Side-chain substitutions in an antibody Fv designed against an ArsR-family regulator

The target is an ArsR-family DNA-binding transcriptional regulator from Pseudomonadota.

Target sequence: MEKTRALDSLSALSHEVRLDVFRLLIQAGPDGMSAGQIADALNIRANTLSNNLGILAQTGLVRSVREGRSIRYFAGMEAMRSLLGFLMQDCCGGQAEICEPVLNQIACNC

Starting Fv, with heavy (H:) and light (L:) chains each numbered sequentially: VH: QVQLQQSGDDLVKPGASVKLSCKASGYIISSYVMDWIKQRPGQGLEWIGRILPFLEKTYYNEIFKGKATLTVDISSSTAYIQLSSLSSEDSAVYFCARSERVLKPLEYWGQGTSVTVSS VL: DIQMTQSPASLSASVGETVTITCRTSGDVDKYLAWYQQKQGKSPQLLVYNANKLADGVPSRFSGSGSVTQYTLKISSLQPEDFGNYYCQHTDTIRPTFGGGTKVEIK

Modelled complex:
Amino acid sequence: MEKTRALDSLSALSHEVRLDVFRLLIQAGPDGMSAGQIADALNIRANTLSNNLGILAQTGLVRSVREGRSIRYFAGMEAMRSLLGFLMQDCCGGQAEICEPVLNQIACNC
Amino acid sequence: QVQLQQSGDDLVKPGASVKLSCKASGYIISSYVMDWIKQRPGQGLEWIGRILPFLEKTYYNEIFKGKATLTVDISSSTAYIQLSSLSSEDSAVYFCARSERVLKPLEYWGQGTSVTVSS
Amino acid sequence: DIQMTQSPASLSASVGETVTITCRTSGDVDKYLAWYQQKQGKSPQLLVYNANKLADGVPSRFSGSGSVTQYTLKISSLQPEDFGNYYCQHTDTIRPTFGGGTKVEIK
Repeated sequence: MEKTRALDSLSALSHEVRLDVFRLLIQAGPDGMSAGQIADALNIRANTLSNNLGILAQTGLVRSVREGRSIRYFAGMEAMRSLLGFLMQDCCGGQAEICEPVLNQIACNC
Repeated sequence: QVQLQQSGDDLVKPGASVKLSCKASGYIISSYVMDWIKQRPGQGLEWIGRILPFLEKTYYNEIFKGKATLTVDISSSTAYIQLSSLSSEDSAVYFCARSERVLKPLEYWGQGTSVTVSS
Repeated sequence: DIQMTQSPASLSASVGETVTITCRTSGDVDKYLAWYQQKQGKSPQLLVYNANKLADGVPSRFSGSGSVTQYTLKISSLQPEDFGNYYCQHTDTIRPTFGGGTKVEIK
């Protein structure tokens, strides 16, 4: 991931609604959520959600699939992996004990 | 080995408040959805509300707004419901229940706590 | 909020019979529907989720079906341990609500 793309991703997440959307979709996992389900959960208007989903989608942090008449939204785990990789790239200076605590903290408890 | 252990039954006076607990074990309470359900004697299940600690959001059935307050103490892995201004209509069994994710069913249930409001 | 209408309110059946319980929703819940069993003095237990998927450890004589606004729980070859109360619940919104329940009694 290039620096410019990392900045775009961080900027997209630096907003209360977009952060809530992203974390909600992380929690929803492989099932995803429709726009109506997200709007209901966050108590926001449809056009406000649509705008924020668009911003997240441009960074790849949100993706969607059409299922019949509706669109389901998912957290973009590839973009998130790339962002975390960029942030931690070269962070240890070759010393694993510096990065190990951070890696352990973000390990999934699934 | 997900387990929800609820606090013991309570006998309380009208007008008082009570706080019921639900201790979660076998998972990280802050990462999952927790619901509370009321059941009056001989009656059906009535959804009170839910808390999403990972979003710092709480949702209530409209009829329980002002009656019930849901909280979670992450450090003790315990969910709470506080019931205020108790009346005979609040006499019921109260369940906590967990779902894996939003839009998922309630897979794990506590054993229930009976609250009796008597004069 | 989505309203849940469950029918019948009660039924009587003999061991070995097949019974059907229906849940109607006021709006399309897109198969986000669960069924629970509750025996007297006990906590509810999940039977079916996503309309037609059996929870772990649930006997195959239980089956769920339906779509849009009408959903069905079927109990084939009723056993003595199946008598009790059954509830549907939609899970299509952040505020899931329950149906009124169906009591299944021995005839």

All structures, and every verdict on whether binding rises, falls or holds, are computed rather than measured.

The first mutant carries L:Asp92→Leu, replacing a CDR-L3 residue that hydrogen-bonds to the target's Gln37 (target residues take no prefix). The substitution is predicted to be advantageous, and this mutant becomes the incumbent, the best design so far and the parent of what follows. The leucine holds Gln37 through its backbone, although H:Arg101 loses its bonds to Ala28 and Asp31. The carboxylate thus seems unnecessary, and removing it may ease repulsion from an acidic stretch of the target that includes Asp40.

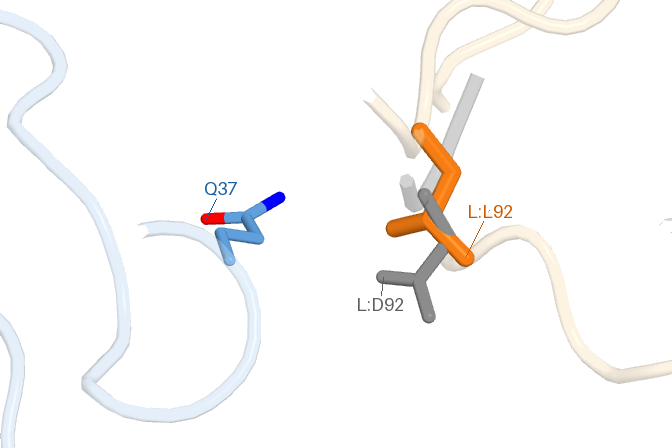
L:Asp92→Leu beside Gln37, with the old side chain gray, the new one orange and the target blue. Only one of the repeated predictions is pictured each time, with dashes for its possible hydrogen bonds; the description keeps to bonds found in a majority of the models.

H:Arg101→Tyr alters a CDR-H3 residue that lies against Gln27 and Ala28 at the end of a target helix. The change is predicted to destabilize the complex, so the incumbent stands. Tyrosine keeps both contacts and hydrogen-bonds to Asp31, but H:Leu55 leaves Leu24, H:Lys57 leaves Leu42, and the backbone of H:Glu100 releases Gln27. In this background, the ring may be accommodated at the expense of the fit elsewhere.

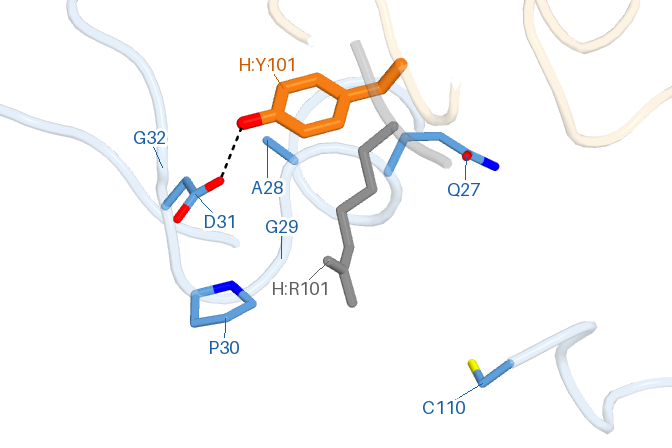
H:Arg101→Tyr with target residues Gln27 to Gly32 and Cys110.

The next mutant combines H:Phe54→Tyr + H:Leu55→Tyr + H:Lys104→Arg + L:Arg95→Trp. In CDR-H2, H:Phe54 rests on Gln27 and bonds to Arg23 through its backbone, while H:Leu55 touches Asp20. H:Lys104 and L:Arg95 form salt bridges with Asp31 and Asp40, respectively. The combination is predicted to be severely damaging and is discarded. The modelling yields no reliable binding arrangement, so there are no new contacts to interpret and no single substitution to blame.

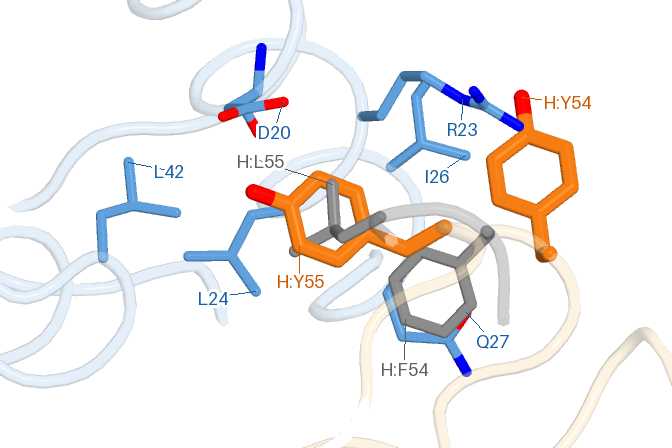
H:Leu55→Tyr and H:Phe54→Tyr near Asp20, Arg23, Leu24, Gln27 and Leu42.

In H:Val33→Ala + H:Phe54→Tyr + H:Arg101→Asn + L:Thr93→Ser, two residues that meet Gln27 directly, H:Phe54 and H:Arg101, change along with two peripheral ones. H:Val33 only grazes Gln27, as L:Thr93 does Asp40. This set is predicted to destabilize the complex greatly. H:Tyr54 preserves the old contacts, and H:Asn101 adds hydrogen bonds to Asp31 and the Ala28 backbone. However, the neighboring H:Val102 loses its packing on Leu24 and Ala28 and its backbone bond to Gln27. The new polar contacts probably cannot make up for unseating this valine.

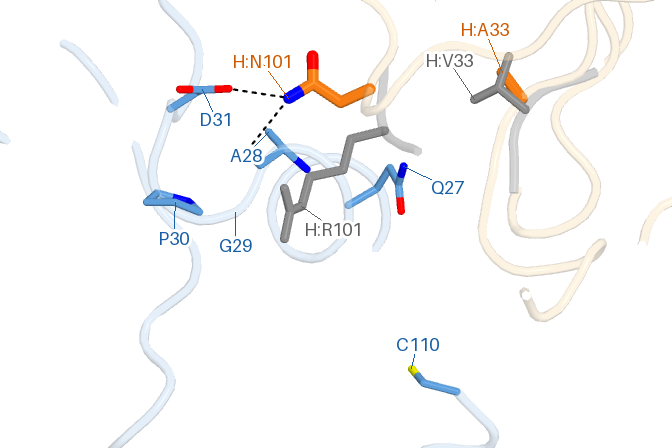
H:Arg101→Asn and H:Val33→Ala with the target segment from Gln27 to Asp31.

H:Phe54→Tyr is then made alone, adding a hydroxyl to the ring that rests on Gln27. It is predicted to be damaging. The backbone bond to Arg23 survives, but the ring shifts from Gln27 to Arg23. H:Leu55 moves from Asp20 to Arg23, and H:Ser31 loses its backbone bond to Gln27, although H:Arg101 regains its bond to Ala28. The hydroxyl finds no steady partner, which suggests that the site prefers a wholly nonpolar side chain.

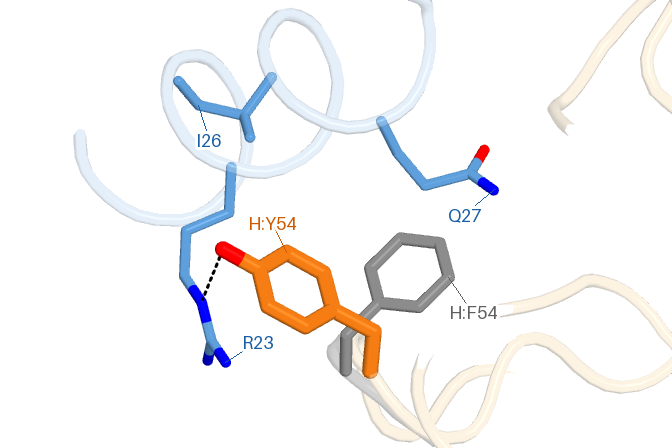
H:Phe54→Tyr near Arg23, Ile26 and Gln27.

H:Lys104→Arg, also tested singly, exchanges the positive group in the CDR-H3 salt bridge to Asp31. The exchange is predicted to stabilize the complex, and the mutant takes over as incumbent. The bridge persists while the loop resettles: H:Val102 now packs against Gln27, H:Arg101 moves from Gln27 and Ala28 to Pro30, and H:Glu100 gives up its bond to Gln27. Arginine's longer reach and flat guanidinium group may suit this carboxylate better than lysine's amine does.

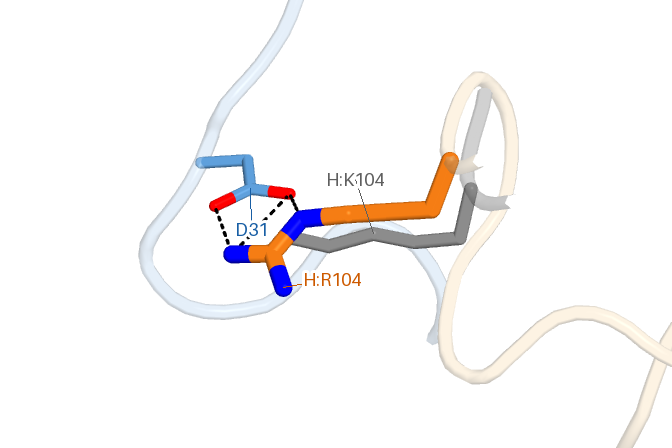
H:Lys104→Arg opposite Asp31.

In CDR-L3, L:Ile94→His replaces a residue that covers Ala41 and bonds to Asp40 through its backbone. A large destabilization is predicted. Histidine still touches Ala41, but the Asp40 bond disappears, as does the bond from L:Leu92 to Gln37. A flat, polar ring is probably a poor substitute for an aliphatic group against the alanine methyl, and it appears to disturb the rest of the loop.

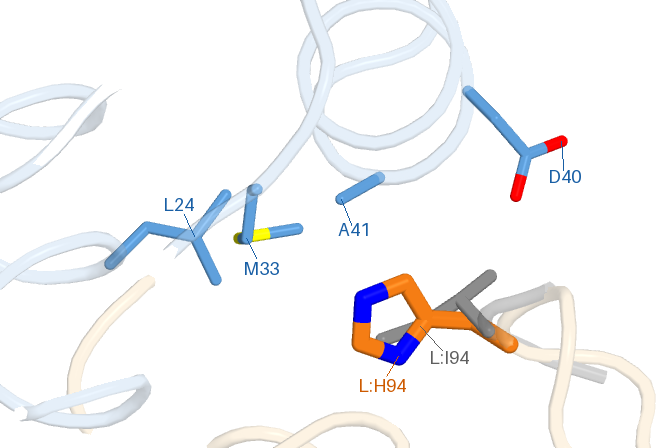
L:Ile94→His with Leu24, Met33, Asp40 and Ala41.

H:Ile28→Tyr + H:Lys57→Tyr + H:Arg101→His + H:Arg104→Asn spans all the heavy-chain CDRs. In the incumbent, H:Ile28 has no persistent partner, H:Lys57 lies on Leu42, H:Arg101 touches Pro30, and H:Arg104 pairs with Asp31. The mutant is predicted to be damaging, even though the interface looks richer. H:Tyr28 reaches Asn109, H:Tyr57 adds a hydrogen bond to Asp20, and H:His101 bonds to the Gln27 backbone while covering Ala28 to Pro30. H:Asn104, however, offers Asp31 only a neutral hydrogen bond. Removing so much positive charge near target aspartates may outweigh the gains, though the individual effects cannot be separated.

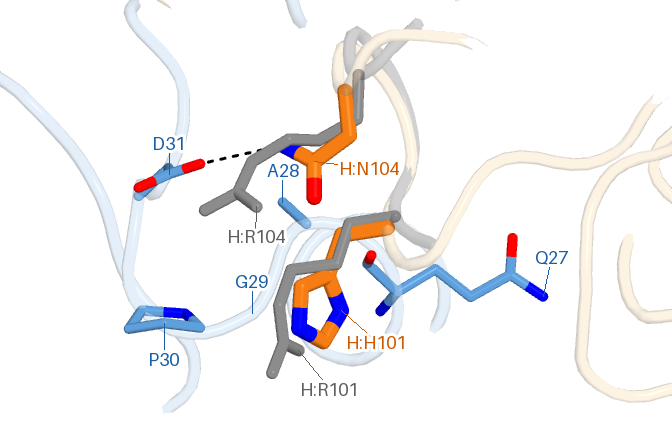
H:Arg101→His and H:Arg104→Asn beside target residues Gln27 to Asp31.

H:Ser30→Thr adds a methyl group to a CDR-H1 residue that has no lasting contact with the target. The substitution is predicted to be tolerated, and without a gain the incumbent is retained. Threonine also stays clear of the target, which probably explains the indifference.

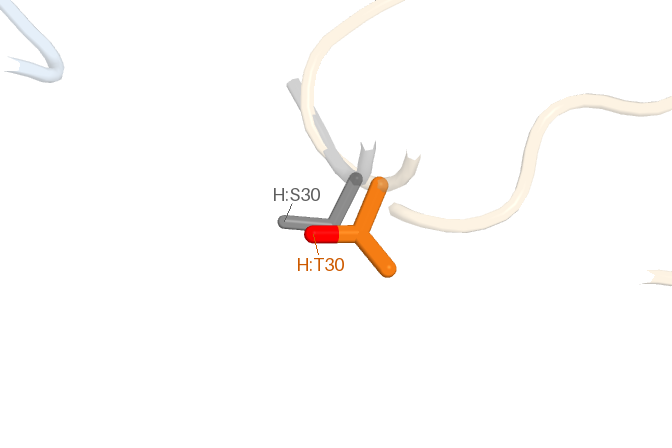
H:Ser30→Thr, with no target residue near enough to be drawn.

The mutant H:Tyr32→His + H:Leu52→Phe + H:Arg104→Leu + L:Leu92→Asp changes residues that brush Gln27 and Leu24, respectively, along with the partner of Asp31 and the backbone partner of Gln37. It is predicted to be strongly damaging. H:His32 and H:Phe52 remain marginal, L:Asp92 keeps the backbone bond, and H:Leu104 hardly reaches Asp31. H:Arg101 takes over that salt bridge and L:Arg95 pairs with Asp40, but H:Leu55 loses Leu24, H:Leu103 loses Met33, and L:Tyr32 loses a bond to Gln37. Both earlier favorable substitutions are undone here, which plausibly contributes, as may the lost hydrophobic packing.

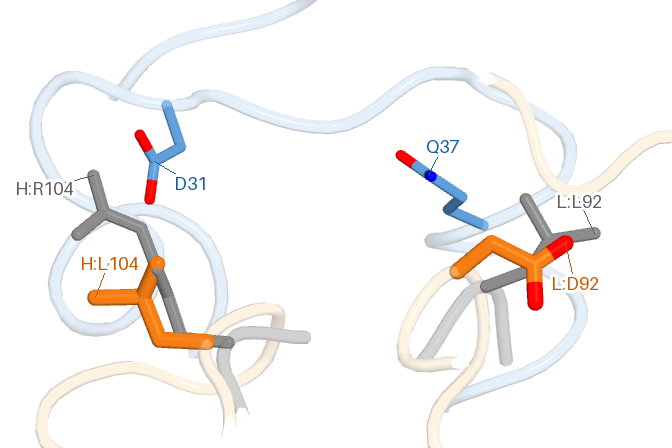
L:Leu92→Asp and H:Arg104→Leu with Gln37 and Asp31.

H:Tyr59→Ile removes a CDR-H2 ring that lies on Ala41 and hydrogen-bonds to its backbone. Predicted binding is essentially unchanged, so tyrosine stays. Isoleucine makes only glancing contact with Ala41, while L:Arg95 gains a salt bridge to Asp40. Either the tyrosine contributes little or the new bridge offsets its loss.

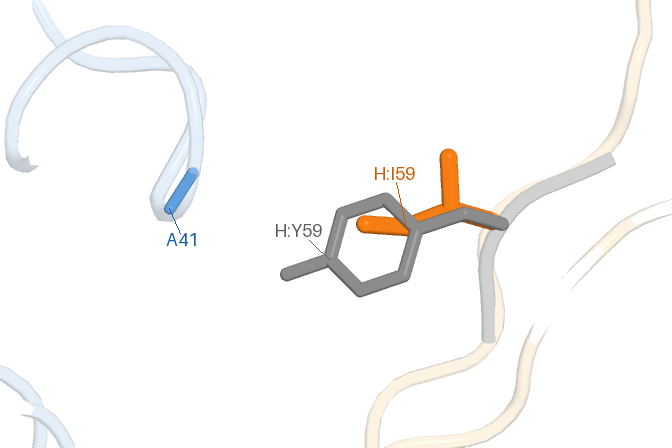
H:Tyr59→Ile next to Ala41.

Next comes H:Val33→Ala + H:Phe54→Leu + H:Arg101→Tyr + L:Ile94→Leu. At this stage H:Val33 skims Gln27, H:Phe54 contacts Arg23, Leu24 and Gln27, H:Arg101 touches Pro30, and L:Ile94 engages Asp40 and Ala41. The combination is predicted to be advantageous and becomes the incumbent. H:Tyr101 spreads over Gln27, Ala28, Gly29 and Pro30, H:Val102 forms a backbone-to-backbone hydrogen bond with Gln27, and H:Lys57 gains a salt bridge to Asp20. H:Leu54 packs on Arg23 and Gln27, H:Ala33 makes no steady contact, and L:Leu94 keeps Ala41 without the Asp40 bond. H:Val102 also leaves Leu24, and both H:Leu103 and L:Tyr32 release Gln37.

No substitution can claim the gain alone. Since H:Arg101→Tyr was predicted to be damaging earlier, its effect may depend on its surroundings, perhaps H:Arg104 or the smaller H:Ala33, or the other changes may simply outweigh it.

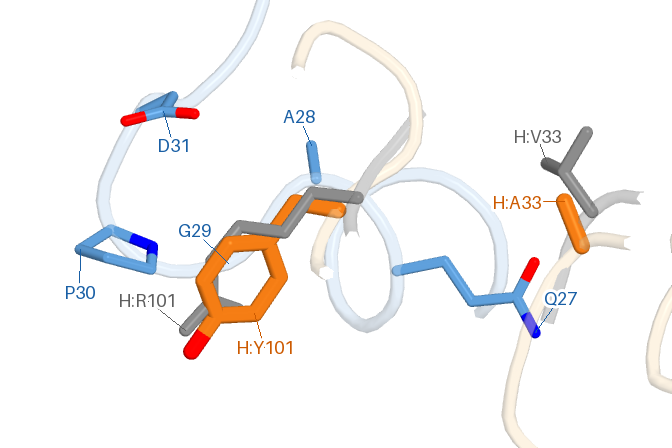
H:Arg101→Tyr and H:Val33→Ala alongside target residues Gln27 to Asp31.

L:Leu94→Ser puts a small polar residue in place of the leucine that covers Ala41. It is predicted to destabilize the complex. Serine restores the backbone bond to Asp40 but gives up the Ala41 packing, and the H:Ser31 bond to Gln27 and the H:Lys57 bridge to Asp20 both lapse. Together with the histidine result, this suggests that an aliphatic side chain matters more here than the hydrogen bond.

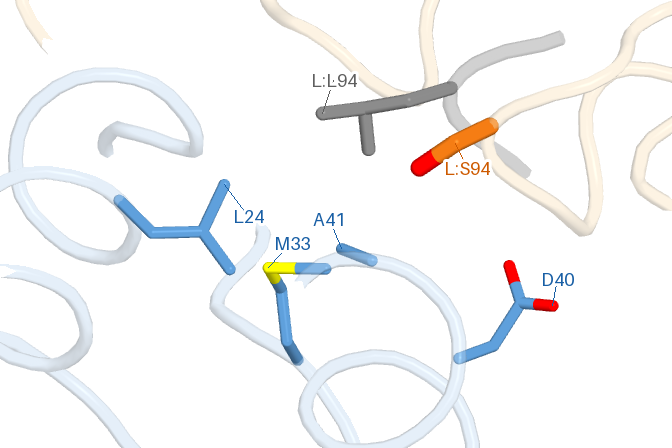
L:Leu94→Ser with Leu24, Met33, Asp40 and Ala41.

H:Leu54→Phe returns the original ring to a position where leucine packs on Arg23 and Gln27 and bonds to Arg23 through its backbone. The reversion is predicted to be neutral, and leucine is kept. Phenylalanine reproduces the same contacts. Either nonpolar side chain apparently serves, so the leucine is unlikely to account for the incumbent's advantage.

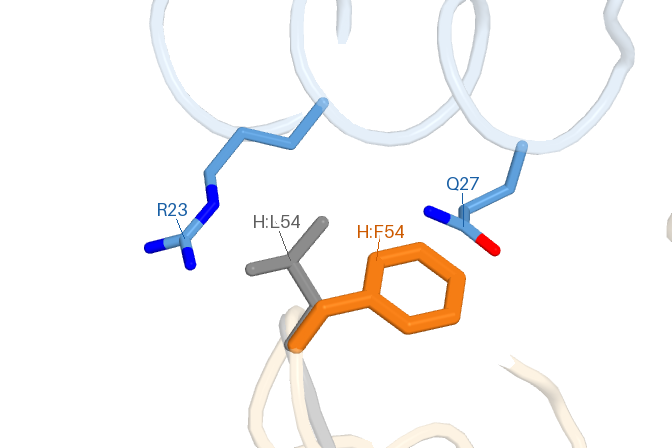
H:Leu54→Phe against Arg23 and Gln27.

At the adjacent position, H:Leu55→Tyr enlarges a side chain seated against Arg23 and Leu24. Here the prediction is one of severe damage. Tyrosine loses that seat and only brushes Asp20, Gln27 and Leu42, while H:Lys57 comes away from Leu42. The site seems too confined for the long, rigid side chain. This substitution may also have contributed to the poor showing of the earlier combination that contained it.

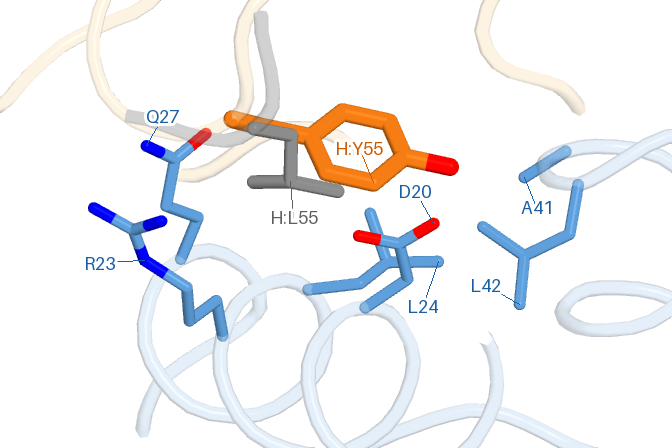
H:Leu55→Tyr among Asp20, Arg23, Leu24, Gln27, Ala41 and Leu42.

H:Tyr27→Leu + H:Lys57→Leu + H:Tyr101→Asn + H:Val102→Pro alters one residue with no stable target contact, H:Tyr27, and three at the interface. H:Lys57 engages Asp20 and Leu42, H:Tyr101 covers Gln27 to Pro30, and H:Val102 packs on Gln27 and Ala28 while bonding to the Gln27 backbone. The set is predicted to destabilize the complex profoundly. No dependable model of the bound state emerges, so any explanation rests on chemistry alone. Leucine cannot form a salt bridge, asparagine offers less surface than tyrosine, and proline restricts the loop and lacks a backbone NH.

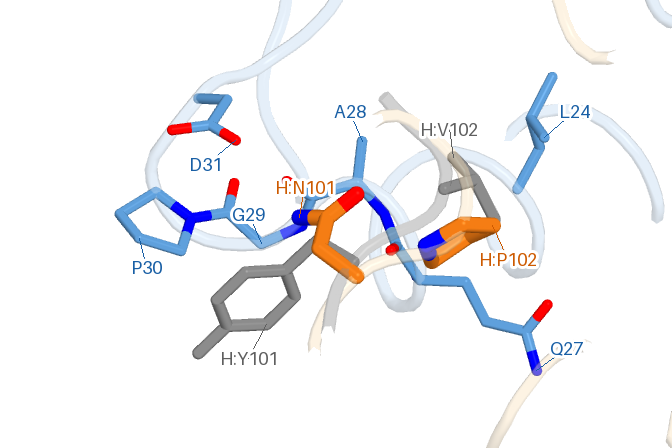
H:Tyr101→Asn and H:Val102→Pro laid onto the incumbent's pose, with Leu24 and Gln27 to Asp31.

L:Tyr32→Ala truncates a CDR-L1 side chain that hydrogen-bonds to Arg72 on a target strand. The truncation is predicted to be tolerated, and the incumbent remains. Alanine has no regular contact with the target, suggesting that the lost bond is worth little, perhaps because water can replace it.

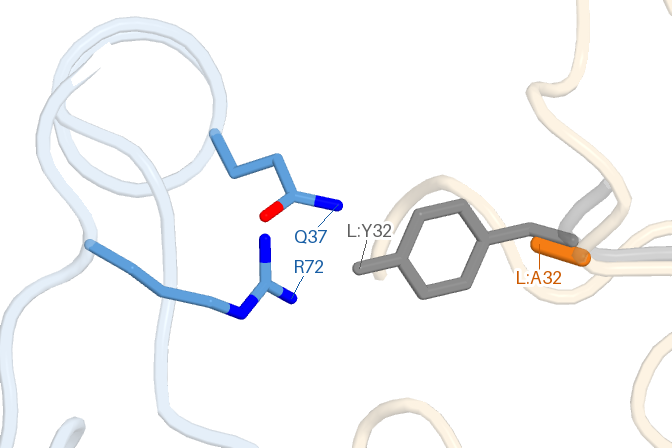
L:Tyr32→Ala near Gln37 and Arg72.

The best design overall carries H:Val33→Ala + H:Phe54→Leu + H:Arg101→Tyr + H:Lys104→Arg + L:Asp92→Leu + L:Ile94→Leu. Its interface is modelled with confidence, and it is predicted to bind far better than the starting Fv.

Final sequence: VH: QVQLQQSGDDLVKPGASVKLSCKASGYIISSYAMDWIKQRPGQGLEWIGRILPLLEKTYYNEIFKGKATLTVDISSSTAYIQLSSLSSEDSAVYFCARSEYVLRPLEYWGQGTSVTVSS VL: DIQMTQSPASLSASVGETVTITCRTSGDVDKYLAWYQQKQGKSPQLLVYNANKLADGVPSRFSGSGSVTQYTLKISSLQPEDFGNYYCQHTLTLRPTFGGGTKVEIK

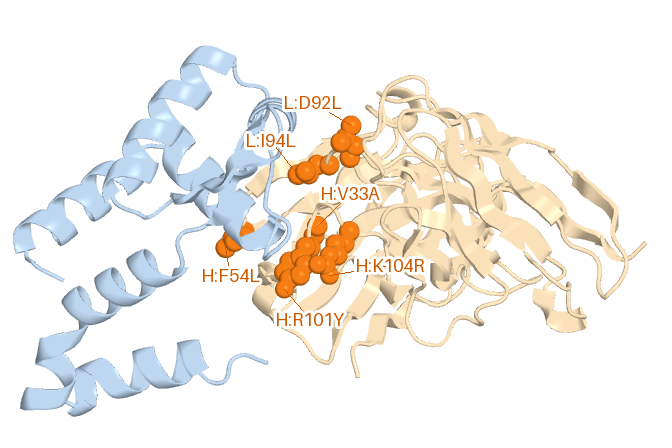
The final complex, with the target pale blue, the Fv pale orange and the side chains that differ from the start as orange spheres.

The predictions favor a binder that lays nonpolar side chains along the target helix bearing Arg23, Leu24, Gln27 and Ala28, and meets the flanking aspartates with positive charge. Against that helix they favor leucine at H:55 and either leucine or phenylalanine at H:54. Asp31 is best served by arginine at H:104, and the neighboring helix by leucine at L:92 and an aliphatic residue at L:94, over Ala41. H:Val102 on Gln27 and Ala28, H:Leu103 on Met33 and H:Lys57 opposite Asp20 also carry the modelled interface, although none was varied alone. Tyrosine at H:101 covers Gln27 to Pro30, but is favored only as part of a combination.

H:Ser30, H:Tyr59 and L:Tyr32 appear to allow change. The predictions argue against tyrosine at H:54 or H:55, histidine or serine at L:94 and aspartate at L:92, and, less directly, against neutral residues at H:104. They also caution against accepting a new hydrogen bond at the cost of established packing.